Biochemist: The target is a PLAT domain-containing protein from Orbiliaceae: MASAFSITITIKNDADFPLTFTGYGGQAGSDFETYPPQVISEHSSETFKETLEEIKNSTEGNASWNMLDQENFDFVDLKLVWLSGEQPLFKAEITGDENGKYELTSTVDGSTKVNVTVTLSKK

The starting antibody Fv, with heavy (HC) and light (LC) chains each numbered sequentially, is: VH: QVHLVQSGSELKKPGASVKVSCKASGYNIKNLIIKWVRQAPGQGLEWMGWINAMSGEPAYAQGFTGRFVFSLDTSVDTAFLEISSLKTEDTGIYYCATADYSRFDDDGFDFNELSVWGRGTLVTVSS VL: QSVLTQPPSASGTPGQSVNISCSGSSSDTRIPGVYWYQQLPGTAPKLLIYRSKKRPSGVPDRFSGSKSDTSASLAISGLRSEDEADYYCATTGLDGLTLLFGGGTKLTVL

This is the structural model for those sequences.
Amino acid sequence: MASAFSITITIKNDADFPLTFTGYGGQAGSDFETYPPQVISEHSSETFKETLEEIKNSTEGNASWNMLDQENFDFVDLKLVWLSGEQPLFKAEITGDENGKYELTSTVDGSTKVNVTVTLSKK
Amino acid sequence: QVHLVQSGSELKKPGASVKVSCKASGYNIKNLIIKWVRQAPGQGLEWMGWINAMSGEPAYAQGFTGRFVFSLDTSVDTAFLEISSLKTEDTGIYYCATADYSRFDDDGFDFNELSVWGRGTLVTVSS
Amino acid sequence: QSVLTQPPSASGTPGQSVNISCSGSSSDTRIPGVYWYQQLPGTAPKLLIYRSKKRPSGVPDRFSGSKSDTSASLAISGLRSEDEADYYCATTGLDGLTLLFGGGTKLTVL
């Protein structure tokens, strides 16, 4: 049975240290076709996908990963928030990074089948 | 408000098995990472590992990769710790814990914190 | 064996301030941020401090944390008899998933 909506999120870790999954926030209750990755190795990418059948099943999802910058002993937290459904929304931010060493970019494409790429890089 | 409700005390002999439960109430367990911590009598806290309740994927600390199994029954919002081939040194209090996800937006919050704890389950192994 | 070293005990009198230290296993061992937990007798631990200095809602501001590259400290001002407890620092391991506890400090309020 084909899903009416989907969001596919690719996280590119262009930093020198791994990102490790710290968990969900909120009431993410939709079917994951591919689960959020537990680890995104340095200089690597990982992809996960959530699907929905109807707009009335639209839910807010959010997830986070933590990177320990072992060179500066500084935390970098990657936080994603999305709304799945007919009017999709996506937001990504980093927090921590007290030394200001990292930047985050994202691209969002599509409407009912949304494709997101989030890239964490050193400045 | 999330609560973790743990099963009652267990008295076992060496060589037996025990299964400790940790029920999430007030929240869907599939949104949690359930962490397990041991405390032997008169000793400090010892990290055992976690299970991601969405994926079912467990991770175990060194020293807990053999006789210790984390599992789930998400239909009843319950995580389990099973210890097989019990030894007397397994005696202790076993806690489940998770992060308080209502604080997701707090500056510096990460999900590795242990801000919601069960009351602990005492497991006593004696001959 | 703990990666983090804490003094096994500390003491103070009501109204005083007390500091509980937490350091890496050697003087050159840098630690990332720390969590602090309070364990009252016969109870589960409670989170006091995360990210070395931050308090979750509901924790009084007389509990405060500080950190240098190789050590952390929990300060308790206006000490009260109900603060008598075991206090644990913890940090994340290099894998970002493992939580490593200090050995704990028993605080006595005289």

Structural biologist: All structures and binding outcomes here are computed, and none has been measured.

Biochemist: The first trial is HC M54I with LC L94Y. M54 lies against target Y24, F32 and Y35, and L94 against target Q70. Is the variant predicted to bind worse?

Structural biologist: Yes, worse, with no reliable pose. Branched isoleucine may fit that aromatic patch less well than flexible methionine, but either swap could be responsible.

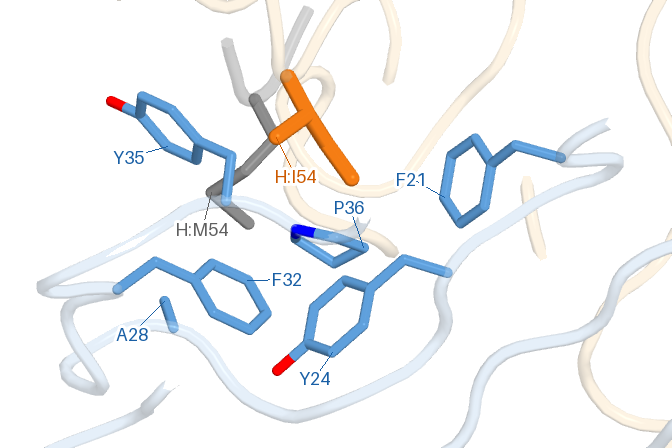
HC M54I near target Y24, F32 and Y35, with the old side chain gray, the new one orange and target residues blue. These views use one predicted model apiece and draw its polar contacts as dashes; the text counts only contacts that most of the models share.

Biochemist: LC G96, in CDR-L3, only grazes target T20. How would you categorise G96Q?

Structural biologist: As strongly affinity-enhancing in the prediction, so it becomes the template. Glutamine hydrogen-bonds to target N66, including its backbone, and rests against L68. It probably fills space that glycine leaves empty.

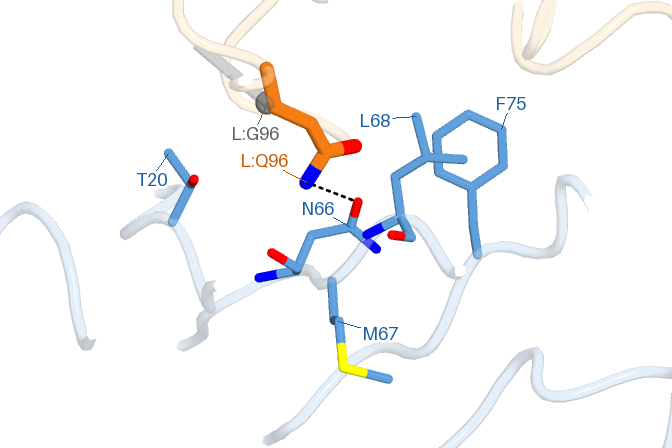
LC G96Q beside target T20, N66 and L68.

Biochemist: Next comes HC D105K/F111L with LC P32E. D105 brushes target K79, F111 contacts target T20, and P32 sits on target L68 and F73. Does predicted binding rise?

Structural biologist: It doesn't; it falls sharply, leaving no dependable pose. Glutamate on a hydrophobic patch, lysine near lysine and a lost ring are all plausible causes.

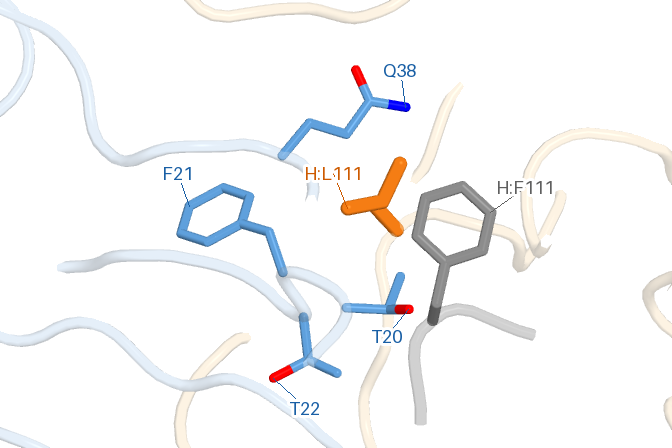
HC F111L near target T20, F21 and T22.

Biochemist: In HC N28W/D107G with LC T92E, the old residues lightly touch target A28, K79 and L68, respectively. Should we expect worse binding?

Structural biologist: No, better, and all three enter the template. W28 leans on target Q27, and G107 takes over from HC D106 in making a backbone hydrogen bond to target K79. E92 has no stable contact, while HC Y101 gains hydrogen bonds to target G23 and N62. Added surface and a more pliable CDR-H3 may both help.

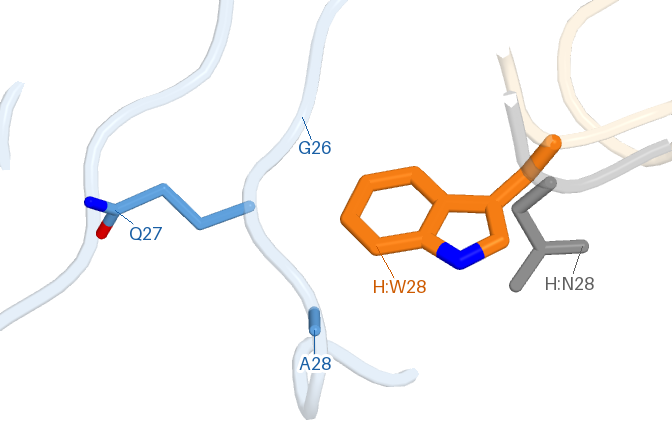
HC N28W beside target G26, Q27 and A28.

Biochemist: LC R51 lies on target F75 and forms a salt bridge with D77. Which category does R51A fall into?

Structural biologist: Strongly affinity-reducing, as modelled, with no trustworthy pose. Alanine can neither cover the ring nor pair with the acid, so arginine looks like an anchor.

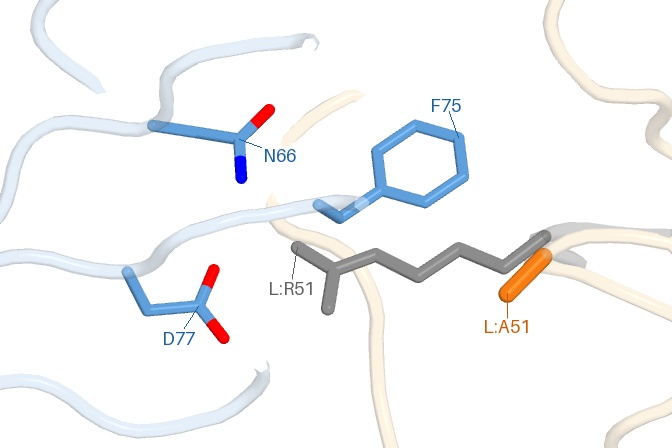
LC R51A, laid onto the template's pose, near target F75 and D77.

Biochemist: Take HC G108R/F111K, where G108 skims target D77 and F111 meets target T20. Say whether it raises predicted binding.

Structural biologist: It doesn't; it lowers it greatly. R108 finds no steady partner, even with that acid nearby. K111 touches target T20 and T22, but HC Y27 loses its hydrogen bond to target Y24. Burying a charge or stiffening the loop could be the cost.

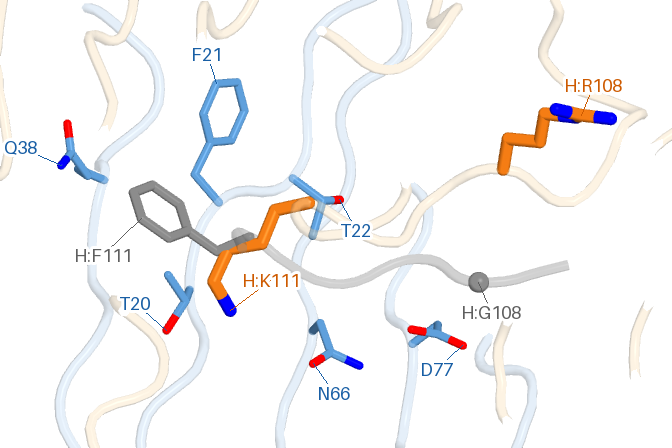
HC G108R/F111K near target T20, T22 and D77.

Biochemist: HC W28N with LC Q96G restores two starting residues. W28 touches target Q27, while Q96 bonds to the backbone of target N66 and L68. Is this expected to bind worse?

Structural biologist: Yes, far worse. Neither replacement holds a contact, and HC Y27 and Y101 lose their grip on target Y24. That fits the earlier gain from Q96, though W28's share is unclear.

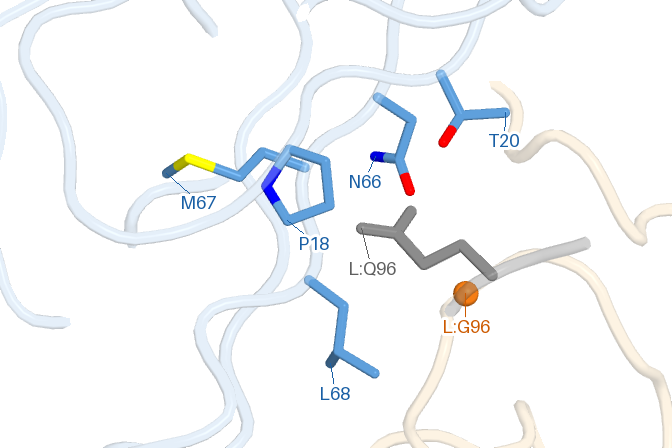
LC Q96G beside target N66, M67 and L68.

Biochemist: HC Y101 covers target G23 to G25 and hydrogen-bonds to G23 and N62, whereas HC N112 and S115 have no lasting contacts. Categorise HC Y101F/N112A/S115N.

Structural biologist: Predicted to be strongly affinity-reducing, without a credible pose. Y101F removes a hydroxyl, but the other swaps might reshape CDR-H3, so the cause is open.

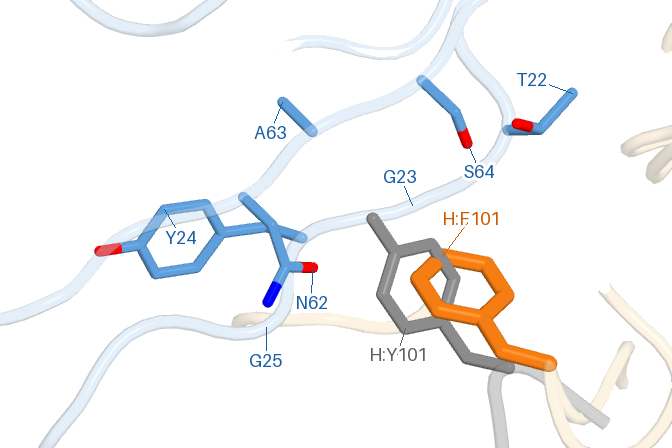
HC Y101F, laid onto the template's pose, near target G23, G25 and N62.

Biochemist: HC N52 hydrogen-bonds to target Q38, and HC E57 has no steady partner. Does HC N52L/E57D raise binding in the model?

Structural biologist: No, it lowers it. L52 reaches target F21 but cannot make that hydrogen bond, and D57 stays unengaged. HC Y27 and Y101 also lose contacts with target Y24. A polar side chain may suit position 52 better.

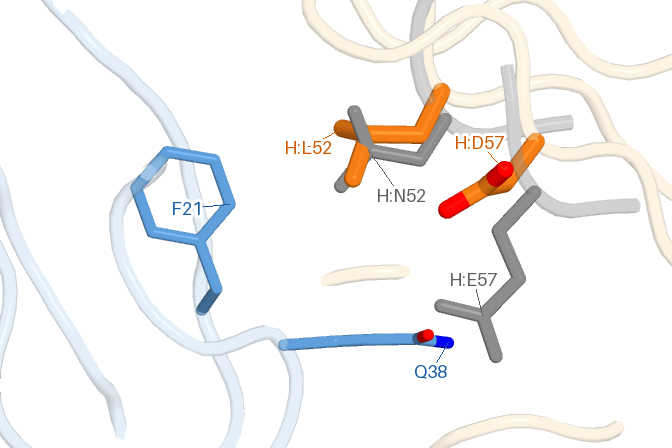
HC N52L/E57D near target F21 and Q38.

Biochemist: Now HC S55T/Y101F with LC G33D. Y101 lies over target G23 to G25, S55 grazes target Y35, and G33 grazes target F75. Is the prediction worse?

Structural biologist: Yes, much worse, and no convincing pose emerges. An aspartate beside hydrophobic target F75 is one suspect, but nothing isolates it.

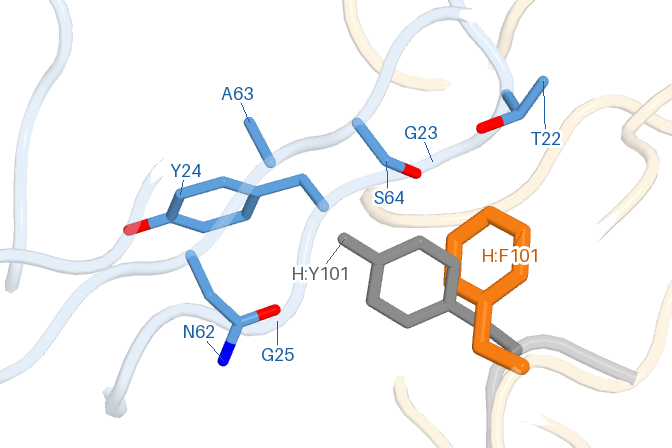
HC Y101F, superimposed on the template's pose, near target G23, Y24 and G25.

Biochemist: Where do you place HC I33K/Y101F with LC I31T? I33 rests on target F21, Y101 on that same strand, and I31 just reaches target F73.

Structural biologist: As strongly affinity-reducing by prediction, again with no reliable pose. Lysine may be poorly tolerated against target F21. Y101F recurs in these losses, but always in company.

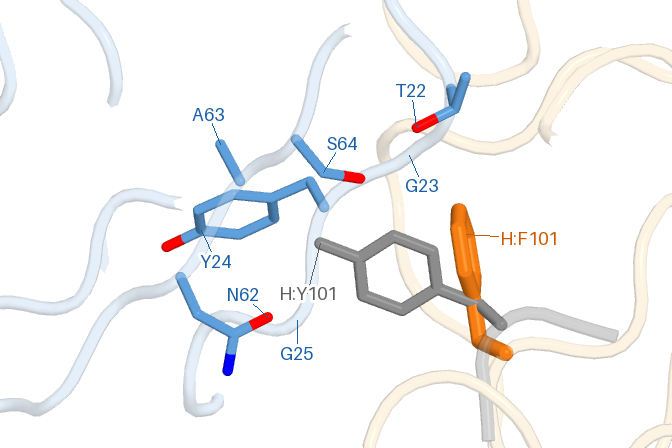
HC Y101F, placed on the template's pose, near target T22, G23 and N62.

Biochemist: LC E92 makes no consistent contact. Say whether E92I raises computed binding.

Structural biologist: It doesn't; it lowers it. Isoleucine does settle against target L68 and F75, but HC Y27 loses its bond to target Y24, and HC F104 leaves target N62. The local gain may come at the heavy chain's expense.

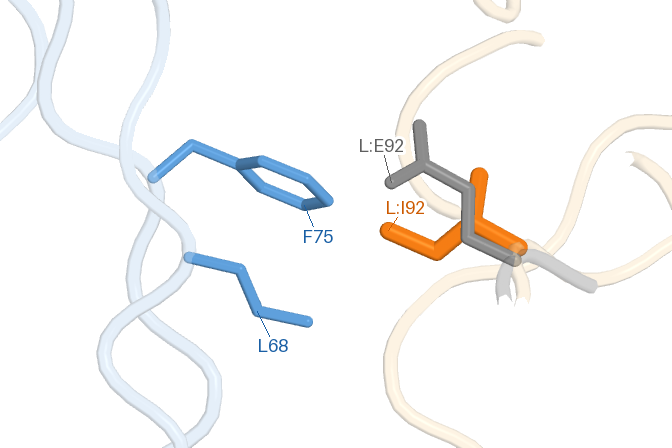
LC E92I beside target L68 and F75.

Biochemist: HC F104 lies across target N62, S64, K79 and V81, with a backbone hydrogen bond to K79. Is F104W predicted to bind worse?

Structural biologist: Yes. Tryptophan keeps the backbone bond but shifts toward target G25, giving up the packing on K79 and V81. The larger ring seems a poorer fit.

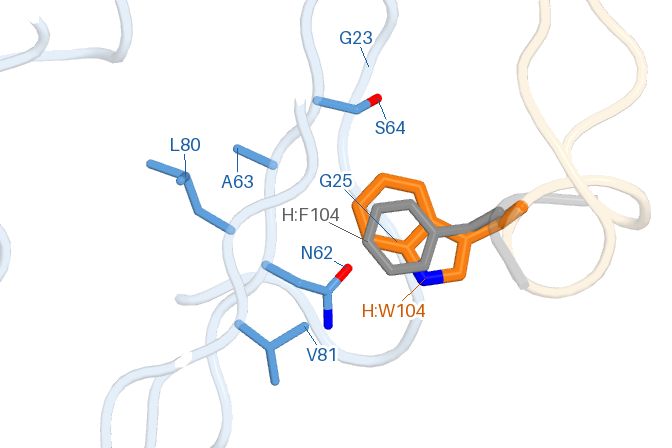
HC F104W near target G25, N62, S64 and V81.

Biochemist: Categorise HC D105T/F109Y with LC L94F. D105 brushes target K79, F109 contacts target T22, and L94 both touches and hydrogen-bonds to target Q70.

Structural biologist: Affinity-reducing, as computed. T105 and F94 keep similar contacts, and Y109 adds a hydrogen bond to the backbone of target T22. However, HC Y27 and Y101 lose theirs to target Y24, G23 and N62, which may outweigh it.

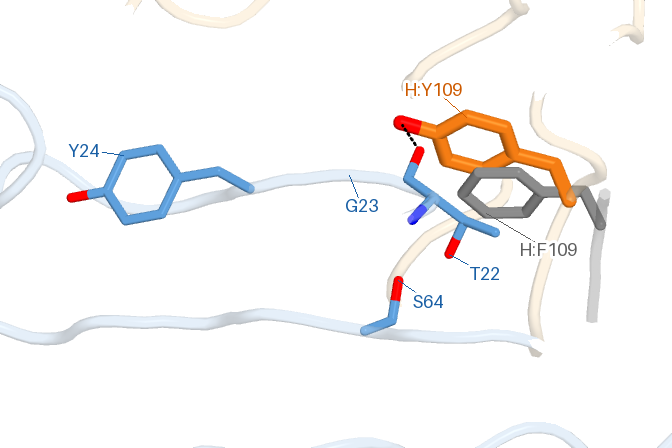
HC F109Y near target T22, G23 and Y24.

Biochemist: Consider HC Y101F with LC E92I. Y101 bonds to target G23 and N62, while E92 is unengaged. Does predicted binding go up?

Structural biologist: It does, and both join the template. F101 spreads over target T22 to G25, A63 and S64, I92 meets target L68 and F75, and HC N31 gains a backbone hydrogen bond with target Y24. E92I alone loses ground, so Y101F helps in this setting, perhaps by letting the ring settle without a hydroxyl to satisfy. It is never tried alone.

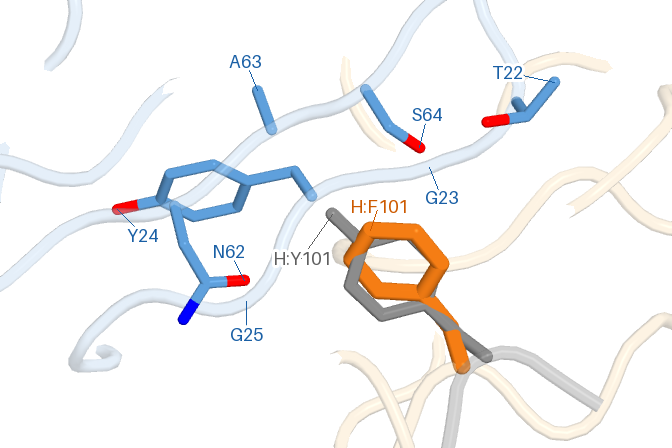
HC Y101F near target T22 to G25, A63 and S64.

Biochemist: What about HC D106I with LC I31L/K54R? D106 has no stable contact, and I31 and K54 only skim target F73 and E98, respectively. Is binding expected to worsen?

Structural biologist: Yes. R54 forms a salt bridge with target E98, but I106 and L31 make only glancing contacts. HC N31 loses its bonds to target Y24, and HC F101 slips off target G25. A peripheral charge pair apparently cannot make up for that.

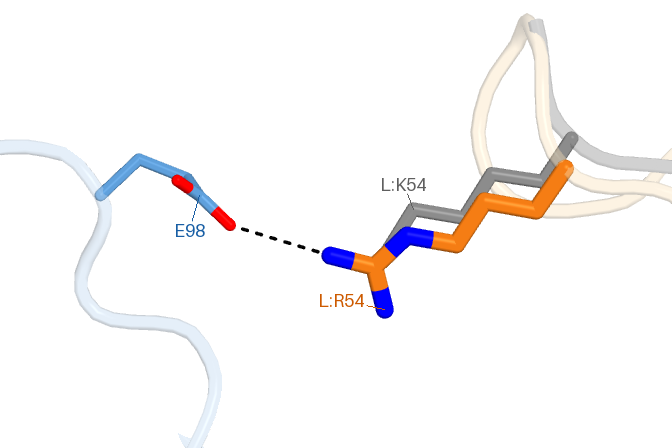
LC K54R beside target E98.

Biochemist: Categorise HC S55T/G107D with LC Q96G. S55 touches target Y35, G107 bonds to target K79, and Q96 grips target N66 to L68.

Structural biologist: Strongly affinity-reducing in the model. T55 keeps its contact, but D107 loses the backbone bond and G96 barely reaches the target. HC Y27 and N31 also let go of target Y24. The two reversions are the likelier causes.

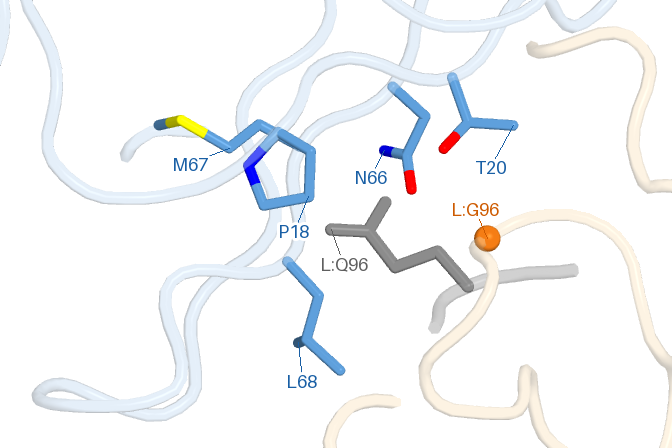
LC Q96G near target T20, N66 and L68.

Biochemist: Which design comes out best overall?

Structural biologist: The one carrying HC N28W/Y101F/D107G and LC T92I/G96Q. It has a confidently modelled interface and is predicted to bind far better than the start: VH: QVHLVQSGSELKKPGASVKVSCKASGYWIKNLIIKWVRQAPGQGLEWMGWINAMSGEPAYAQGFTGRFVFSLDTSVDTAFLEISSLKTEDTGIYYCATADFSRFDDGGFDFNELSVWGRGTLVTVSS VL: QSVLTQPPSASGTPGQSVNISCSGSSSDTRIPGVYWYQQLPGTAPKLLIYRSKKRPSGVPDRFSGSKSDTSASLAISGLRSEDEADYYCATIGLDQLTLLFGGGTKLTVL

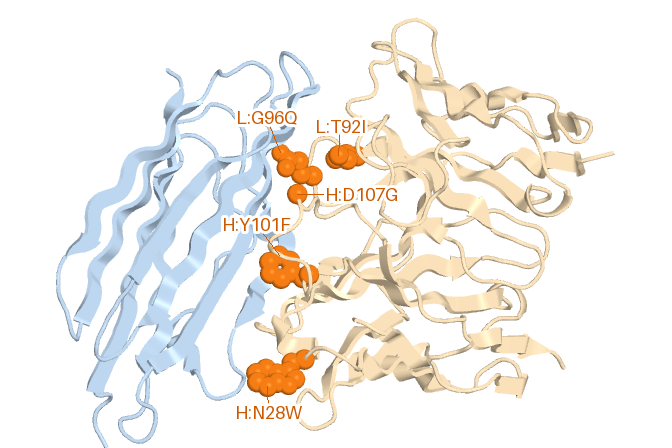
The final complex, with the target pale blue, the binder pale orange and side chains that differ from the start as orange spheres.

Biochemist: So what does this target want from a binder?

Structural biologist: The predictions favor glutamine at LC 96 to reach the backbone around target N66, arginine at LC 51 for target F75 and D77, and phenylalanine over tryptophan at HC 104. Single swaps support those three.

Evidence from combined swaps favors an aromatic ring at HC 101 over the glycine-rich target strand T22 to G25, specifically phenylalanine when paired with isoleucine at LC 92. It also supports tryptophan at HC 28, glycine at HC 107 and asparagine at HC 52, with nonpolar HC I33, M54 and F111 and LC P32 left in place.

The predictions argue against putting charges on the hydrophobic patches around target F21, L68 and F73. They also disfavor gaining a local contact at the cost of the heavy chain's hydrogen bonds to target Y24, which several weaker variants lose.